The target is a helicase-associated domain-containing protein from Streptomyces, possibly a single domain of it.

Target sequence: MKGSGPFLRGLAALQQYAQREGHVRVPRQWTEHLPTASTGAAGAAEGGGDVSAVRLGVWLSNTRQRRENLTGEQRQALAALGVDWAA

Starting nanobody, numbered sequentially along the chain: QVQLQESGGGLVQAGGSLRLSCATSTHLYSVPFTAWFRQAPGKEREFVAVLYNFTGRTDYANSVKNRFTISRDNAKNTVYLQMNSLKPEDTAVYYCAAGRRYRSKNVRDNIDNWGQGTQVTVSS

Backbone model:
């Protein structure tokens, strides 16, 4: 999937949220914490910070706003996780 | 819809191994999780294993933990179930399953599509 590092990190956070909560209605202010092994290199330079943190609510909102820039594969992945506007 | 085709079932002696395959009709990102279920005669389908494709997480029924391993070959759009240390009580029809939406915390409630099943028979 093109652009896969940052986008895949978002998908992983969204899948983890959906697995736990049973839906993808993520609050705008929600931060999701991934296990360190499933995060990309993003955030690795933050001193002592939690490199696993994903601002998932903001990420999903921004992704929706920019949905015309999504590839077909990216759109399919979001739809498959239950994101209604991606269907 | 996702099409699922299981293969690799058969007859095996107790203590033996089998590897089941589930070919999917579509790419990685259209199948966010794949699961294996099994059904012994006279029983309900029961959960065996699940693989969550974006996180890489797996989960297993307690009865198969440490004996069975679910894995995926993304290039072949195929999910596997490696079954080791097989017991007669593992005898069942094994089904590959996938879902397209999360509706519940329960894996079964999220399943949209089932394969036709492959028979595994473990003899003593």
């Amino acid at each position: 999937m093109k652009g896969s590092g940052p986008f895949l990190r978002g998908l992983a956070a969204l899948q983890q949220y959906a697995q736990r909560e049973g839906h993808v209605r993520v609050p705008r202010q929600w931060t999701e914490h991934l296990p360190t092994a499933s995060t990309g290199a993003a955030g690795a330079a933050e001193g002592g910070g939690d490199v696993s943190a994903v601002r998932l609510g903001v990420w999903l909102s921004n992704t929706r706003q920019r949905r015309e820039n999504l590839t077909g594969e990216q759109r399919q992945a979001l739809a498959a996780l239950g994101v209604d506007w991606a269907a | 819809q996702v099409q699922l085709q299981e293969s690799g079932g058969g007859l095996v002696q107790a203590g033996g191994s089998l590897r089941l395959s589930c070919a999917t009709s579509t790419h990685l990102y259209s199948v966010p999780f794949t699961a294996w279920f099994r059904q012994a005669p006279g029983k309900e389908r029961e959960f065996v294993a699940v693989l969550y494709n974006f996180t890489g997480r797996t989960d297993y029924a307690n009865s198969v933990k440490n004996r069975f391993t679910i894995s995926r070959d993304n290039a072949k759009n195929t999910v596997y179930l490696q079954m080791n240390s097989l017991k007669p009580e593992d005898t069942a029809v094994y089904y590959c399953a996938a879902g397209r939406r999360y509706r519940s915390k329960n894996v079964r409630d999220n399943i949209d599509n089932w394969g036709q099943g492959t028979q595994v028979t473990v003899s003593s």

Every structure and binding outcome here is computed, not measured.

The first design makes P32V in CDR1 and Y102F in CDR3, and predicted affinity is much lower than at the start. V32 keeps the proline's contacts. Lacking the hydroxyl, F102 loses a hydrogen bond to target Q15, and it also leaves target A18, Q19, G22 and L81. That lost packing may explain the drop. The starting nanobody remains the incumbent.

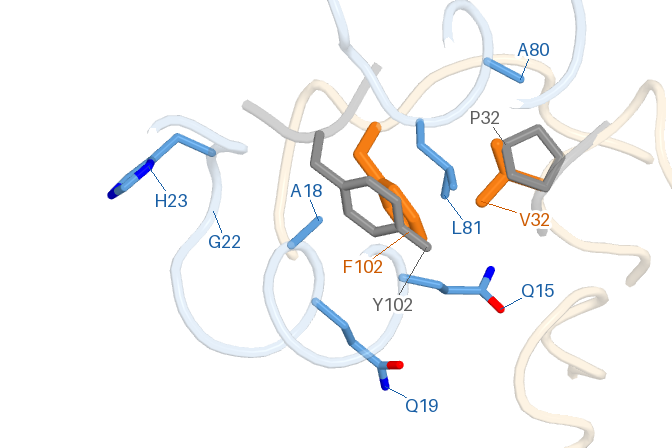
Y102F and P32V near target Q15, A18 and L81, with old side chains gray, new ones orange and target residues blue. Here and below, any dashes link polar atoms that lie close in one sampled model; some don't hold up in repeat predictions, and the text doesn't count them.

Pairing Y102F with T55A in CDR2 is predicted to improve binding. This time F102 stays against target A18, G22 and L81 and gains a backbone-to-backbone hydrogen bond with A80, a largely nonpolar setting that suits phenylalanine. A55 sheds some packing but keeps its backbone bond to target Q15. Either mutation could be responsible, and both enter the new incumbent.

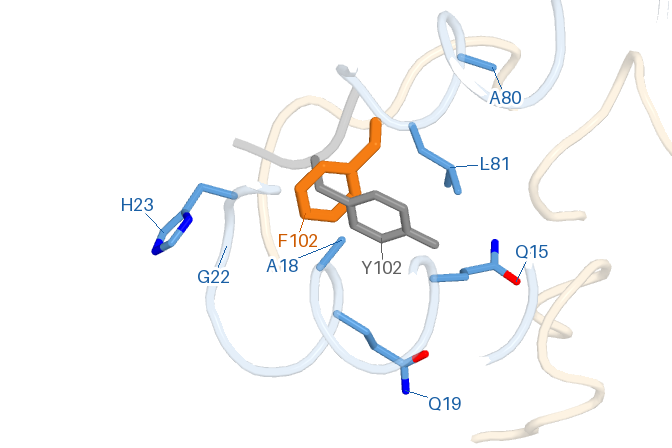
Y102F beside target A18, G22, A80 and L81.

With F54Y in CDR2 and K105R in CDR3, computed binding goes up. Y54 covers target L11, Q15, A77 and L81 just as phenylalanine did. R105 adds hydrogen bonds with target Q19 and the backbone of R20. Arginine offers more hydrogen-bond donors than lysine, which may contribute. Both mutations are carried forward.

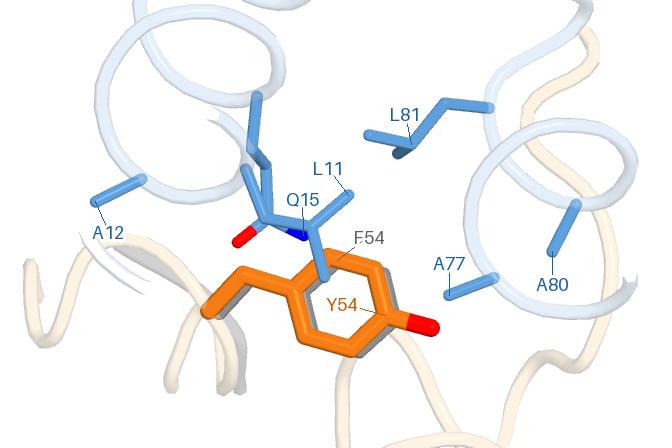
F54Y among target L11, Q15, A77 and L81.

Y52N in CDR2 and R100V in CDR3 are predicted to impair binding severely, and no reliable complex emerges. The incumbent's Y52 lies against target Q15 and Q19 and hydrogen-bonds to Q19, a reach asparagine probably lacks. R100 only grazes target A80, so its share is unclear.

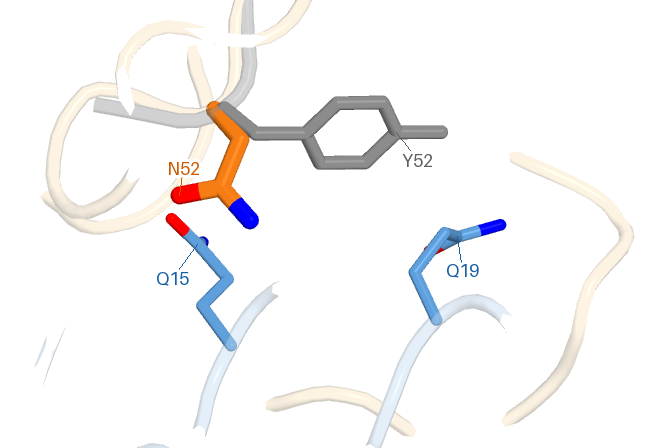
Y52N placed on the incumbent's pose, beside target Q15 and Q19.

Computed binding goes down sharply with S30T in CDR1 and F102Y. T30 makes fuller contact with target Q76. Y102 regains its hydrogen bond to target Q15 but loses the backbone bond to A80, while binder Y52 and R57 lose bonds to target Q19 and Q16. The restored hydroxyl may shift the ring unfavorably.

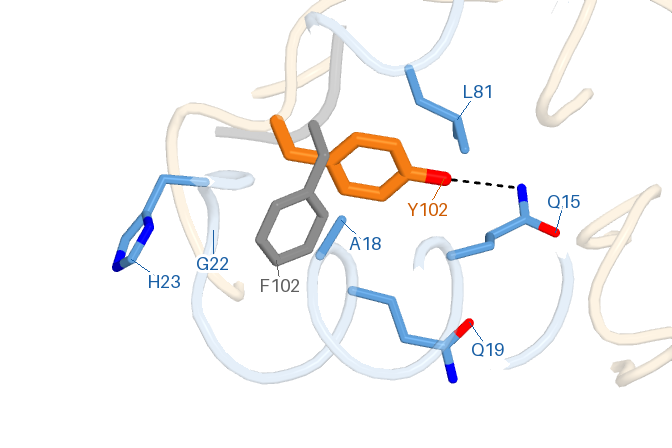
F102Y near target Q15, A18 and L81, with the incumbent overlaid on the new pose.

The next design combines P32V with N53I in CDR2, and predicted affinity is higher. V32 keeps the backbone bond to target Q15 and extends its nonpolar contact from A80 to L81. I53, like the asparagine, hardly meets Q15. This becomes the incumbent. It contains both mutations from the first design, so their effect appears to depend on the surrounding sequence.

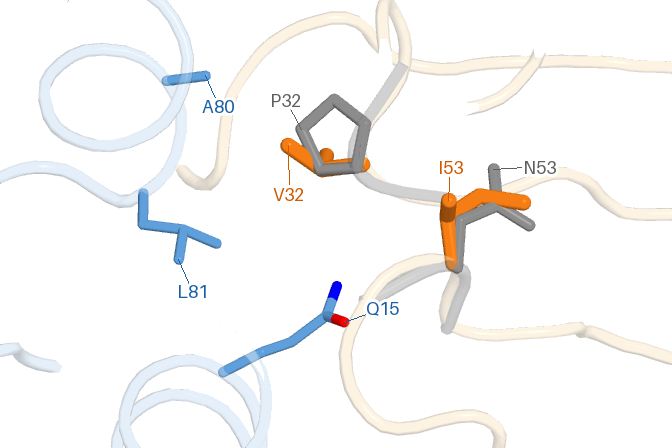
P32V and N53I near target Q15, A80 and L81.

V32A with R100M sends computed binding far down, leaving the docking uncertain. Alanine may be too small to cover target A80 and L81 as valine does. Methionine also removes the charge at binder position 100, and the two effects cannot be separated.

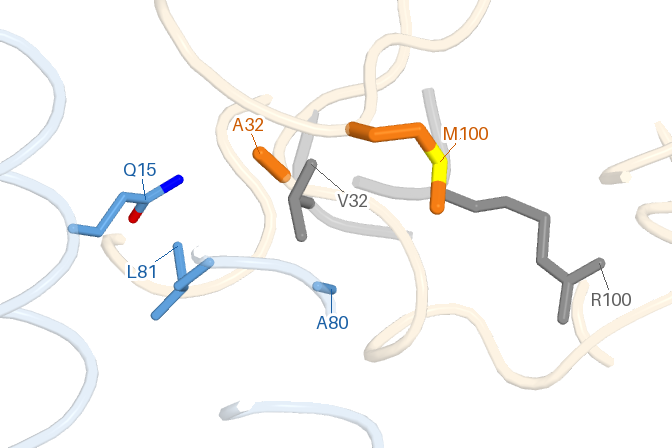
V32A and R100M near target Q15, A80 and L81.

Predicted affinity is much lower for R101S and F102Y, both in CDR3. Position 101 only brushes target A80 with either side chain. Y102 keeps the backbone bond to A80 here but loses target G22, so losing that bond cannot be a general explanation for tyrosine's results. Binder R57 also lets go of target Q16 and P35, and R105 loses its bond to Q19.

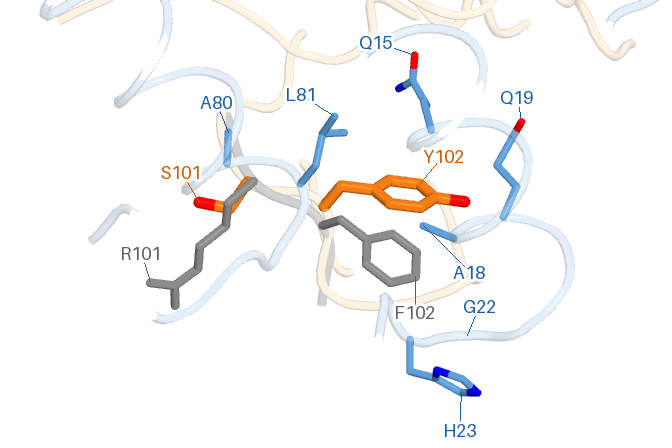
F102Y and R101S near target A18, G22, A80 and L81.

Y54E and R100K together are predicted to impair binding heavily, with no dependable placement on the target. Glutamate would bring a charge to the nonpolar patch of target L11, A77 and L81, which is probably costly. Lysine preserves the charge at 100, though that does not prove it harmless.

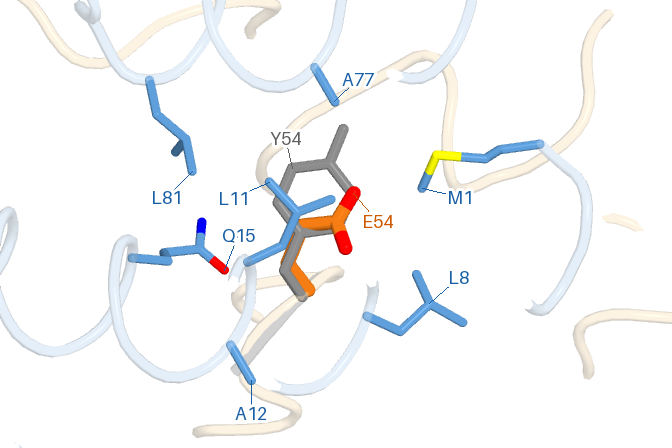
Y54E placed on the incumbent's pose, among target L11, A77 and L81.

For V32F plus Y54F, computed binding goes down. F54 retains the tyrosine's contacts, whereas F32 touches target L81 but no longer A80, and binder R57 loses target Q16 and P35. A ring may be too bulky at 32, although the missing hydroxyl at 54 could also matter.

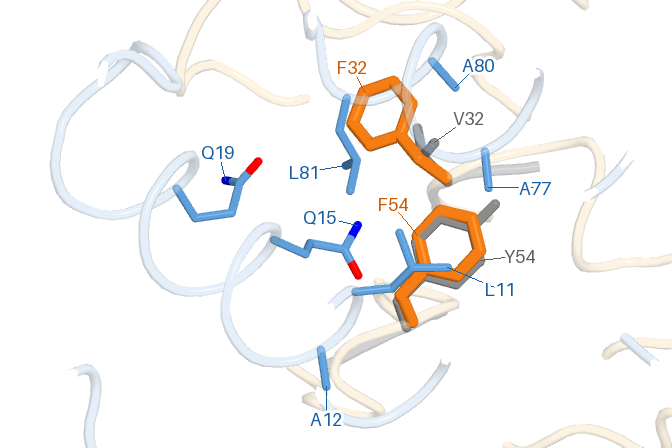
Y54F and V32F near target L11, Q15, A80 and L81.

A design carrying Y54R and R101N has far lower predicted affinity and no settled binding mode. R101 had little contact to lose, while Y54 was closely packed. The nonpolar surface of target L11, A77 and L81 seems no more suited to a positive charge than to a negative one.

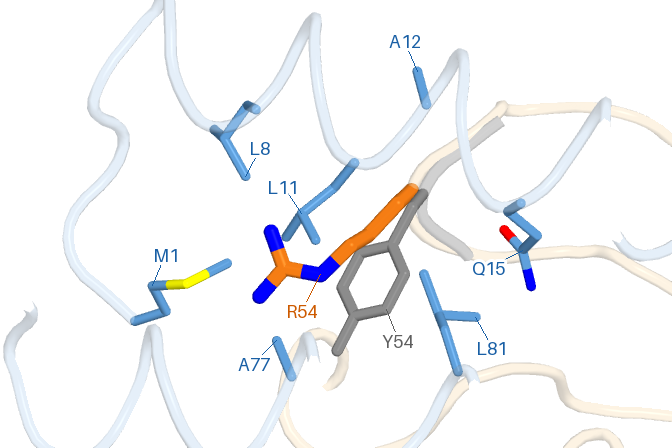
Y54R placed on the incumbent's pose, near target L11, A77 and L81.

With Y54G and G56A in CDR2, computed binding goes down steeply, and the complex cannot be modelled with confidence. Glycine removes the whole ring from the patch around target L11. G56 has no lasting target contact, but alanine there could restrict the loop's backbone.

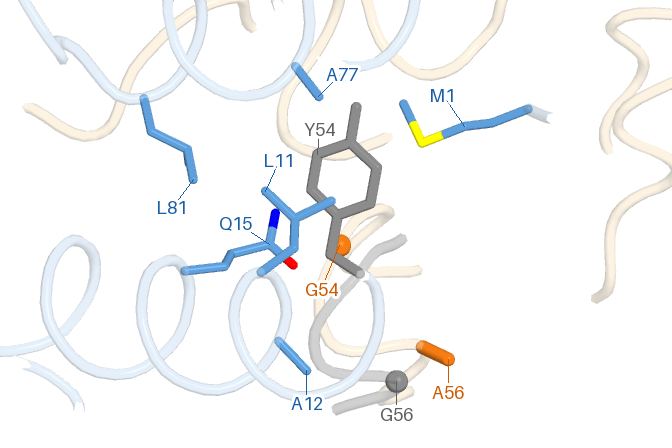
Y54G and G56A near target L11, A12, Q15 and L81.

H27K in CDR1 and A55L leave predicted affinity about the same. K27 trades the histidine's contacts with target M1 for a salt bridge to E73. L55 keeps the backbone bond to target Q15 and reaches A12 and Q16, while binder R57 loses Q16 and P35. Gains and losses may cancel, and the incumbent stays.

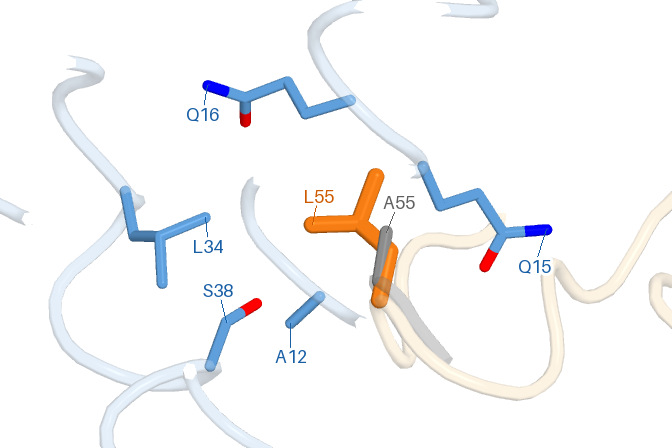
A55L beside target A12, Q15 and Q16.

R100W with F102N is predicted to impair binding greatly. Even tryptophan at 100 only skims target A80. N102 keeps the backbone bond to A80 but gives up the packing against target A18, G22 and L81, suggesting that the bond cannot substitute for the ring. Binder Y52 and R57 lose hydrogen bonds too.

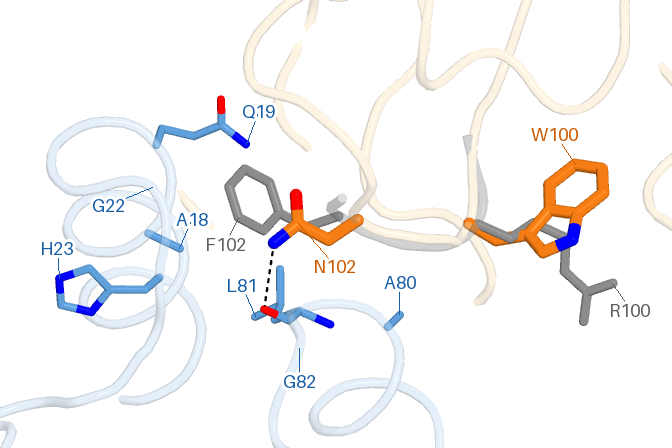
F102N and R100W near target A18, G22, A80 and L81.

Predicted affinity is lower with A55G and G56S. G55 loses both its packing and its backbone bond with target Q15, and S56 finds no stable partner. Binder Y54 picks up target A12, but R57 loses its contacts. Moving the glycine along by one position may reshape the CDR2 turn.

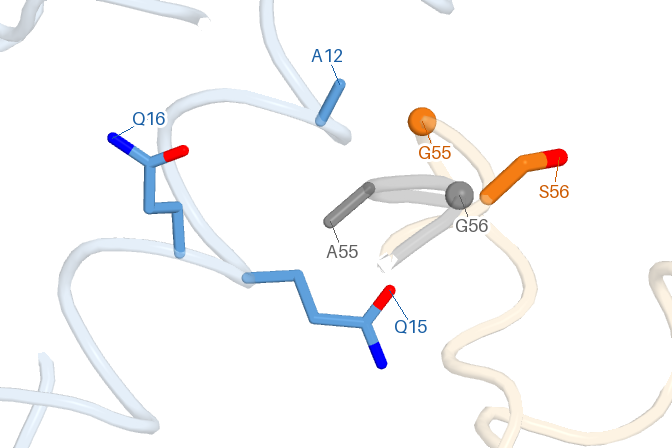
A55G and G56S near target A12, Q15 and Q16.

Combining Y54F and R105Y brings computed binding down by a large margin. F54 shifts from target A77 and L81 toward M1 and L8. Y105 bonds to the backbone of target E21 and G22 in place of Q19 and R20, and binder F102 leaves target A18. Since phenylalanine at 54 sits normally in other designs, the shift may originate at 105.

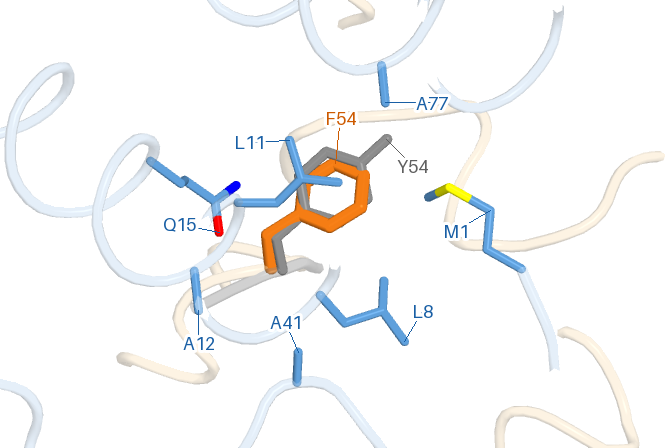
Y54F near target M1, L8, L11 and Q15.

Y29F in CDR1 with Y54P gives much lower predicted affinity and no trustworthy pose. Y29 rests on target M1, which phenylalanine could plausibly do too. Proline is the likelier cause, since it removes the aromatic ring and constrains a backbone that bonds to target Q15.

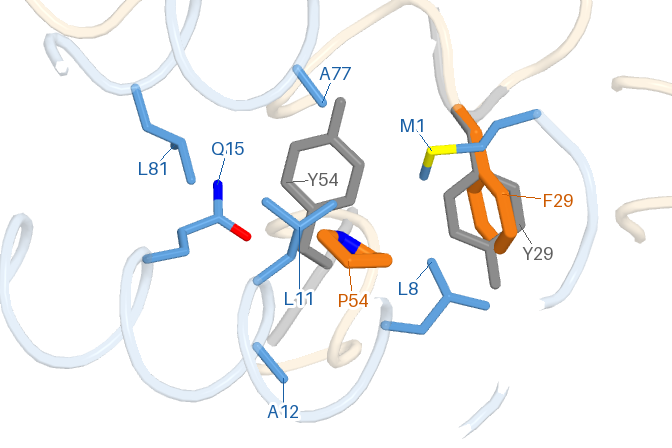
Y54P and Y29F placed on the incumbent's pose, near target M1, L11 and Q15.

When I53L is paired with R105G, computed binding goes down markedly. L53 remains on the fringe of target Q15. G105 has no side chain to replace arginine's packing and hydrogen bonding along target Q19 to G22, and binder F102 also loses G22. This points to 105 as an anchor.

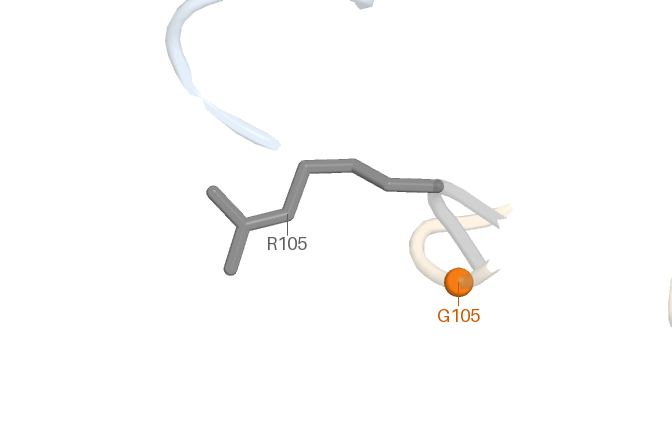
R105G, with the incumbent overlaid on the new pose and no target residue close enough to draw.

A55P and R100Q are predicted to impair binding badly, and the nanobody finds no convincing position. Proline lacks an amide hydrogen and could disrupt the backbone bond from 55 to target Q15. R100's slight contact with target A80 does not explain why replacing it keeps accompanying large losses.

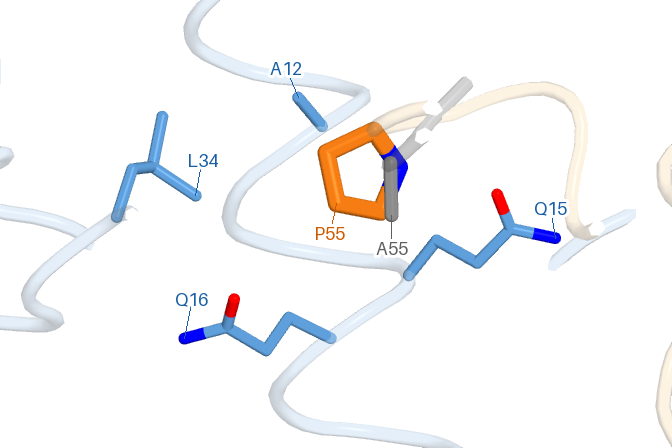
A55P placed on the incumbent's pose, beside target A12, Q15 and Q16.

The best design overall is the incumbent carrying P32V, N53I, F54Y, T55A, Y102F and K105R. Its interface is modelled with confidence, and its predicted affinity is far higher than at the start.

Final sequence: QVQLQESGGGLVQAGGSLRLSCATSTHLYSVVFTAWFRQAPGKEREFVAVLYIYAGRTDYANSVKNRFTISRDNAKNTVYLQMNSLKPEDTAVYYCAAGRRFRSRNVRDNIDNWGQGTQVTVSS

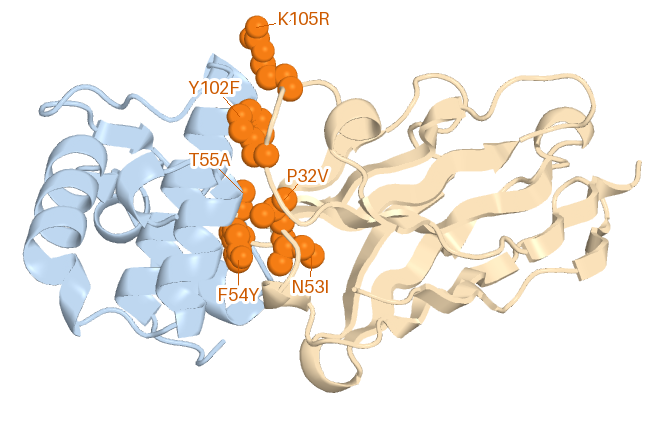
The whole final complex, with the target pale blue, the binder pale orange and side chains that differ from the start as orange spheres.

The predictions favor a binder that surrounds target Q15 with backbone hydrogen bonds from positions 32, 54 and 55 and covers the nonpolar surface beside it. That means an aromatic at 54, preferably tyrosine, on target L11, A77 and L81, and phenylalanine at 102 on A18, G22 and L81. Valine suits 32, against target A80 and L81, while 55 takes alanine and appears to tolerate leucine. At the polar edge, they favor tyrosine at 52 for target Q19 and arginine at 105 along Q19 to G22. Binder H27, Y29 and R57 add peripheral contacts, though R57's can be lost in a design with unchanged predicted affinity.

The predictions argue against charge, glycine or proline at 54, glycine or proline at 55, alanine or phenylalanine at 32, tyrosine or asparagine at 102, and replacing Y52 or R105. Binder G56, R100 and R101 are also safest kept: they make little or no contact, yet every design that changes them has lower computed binding. All mutations were tried in pairs, so each single-position preference remains an inference.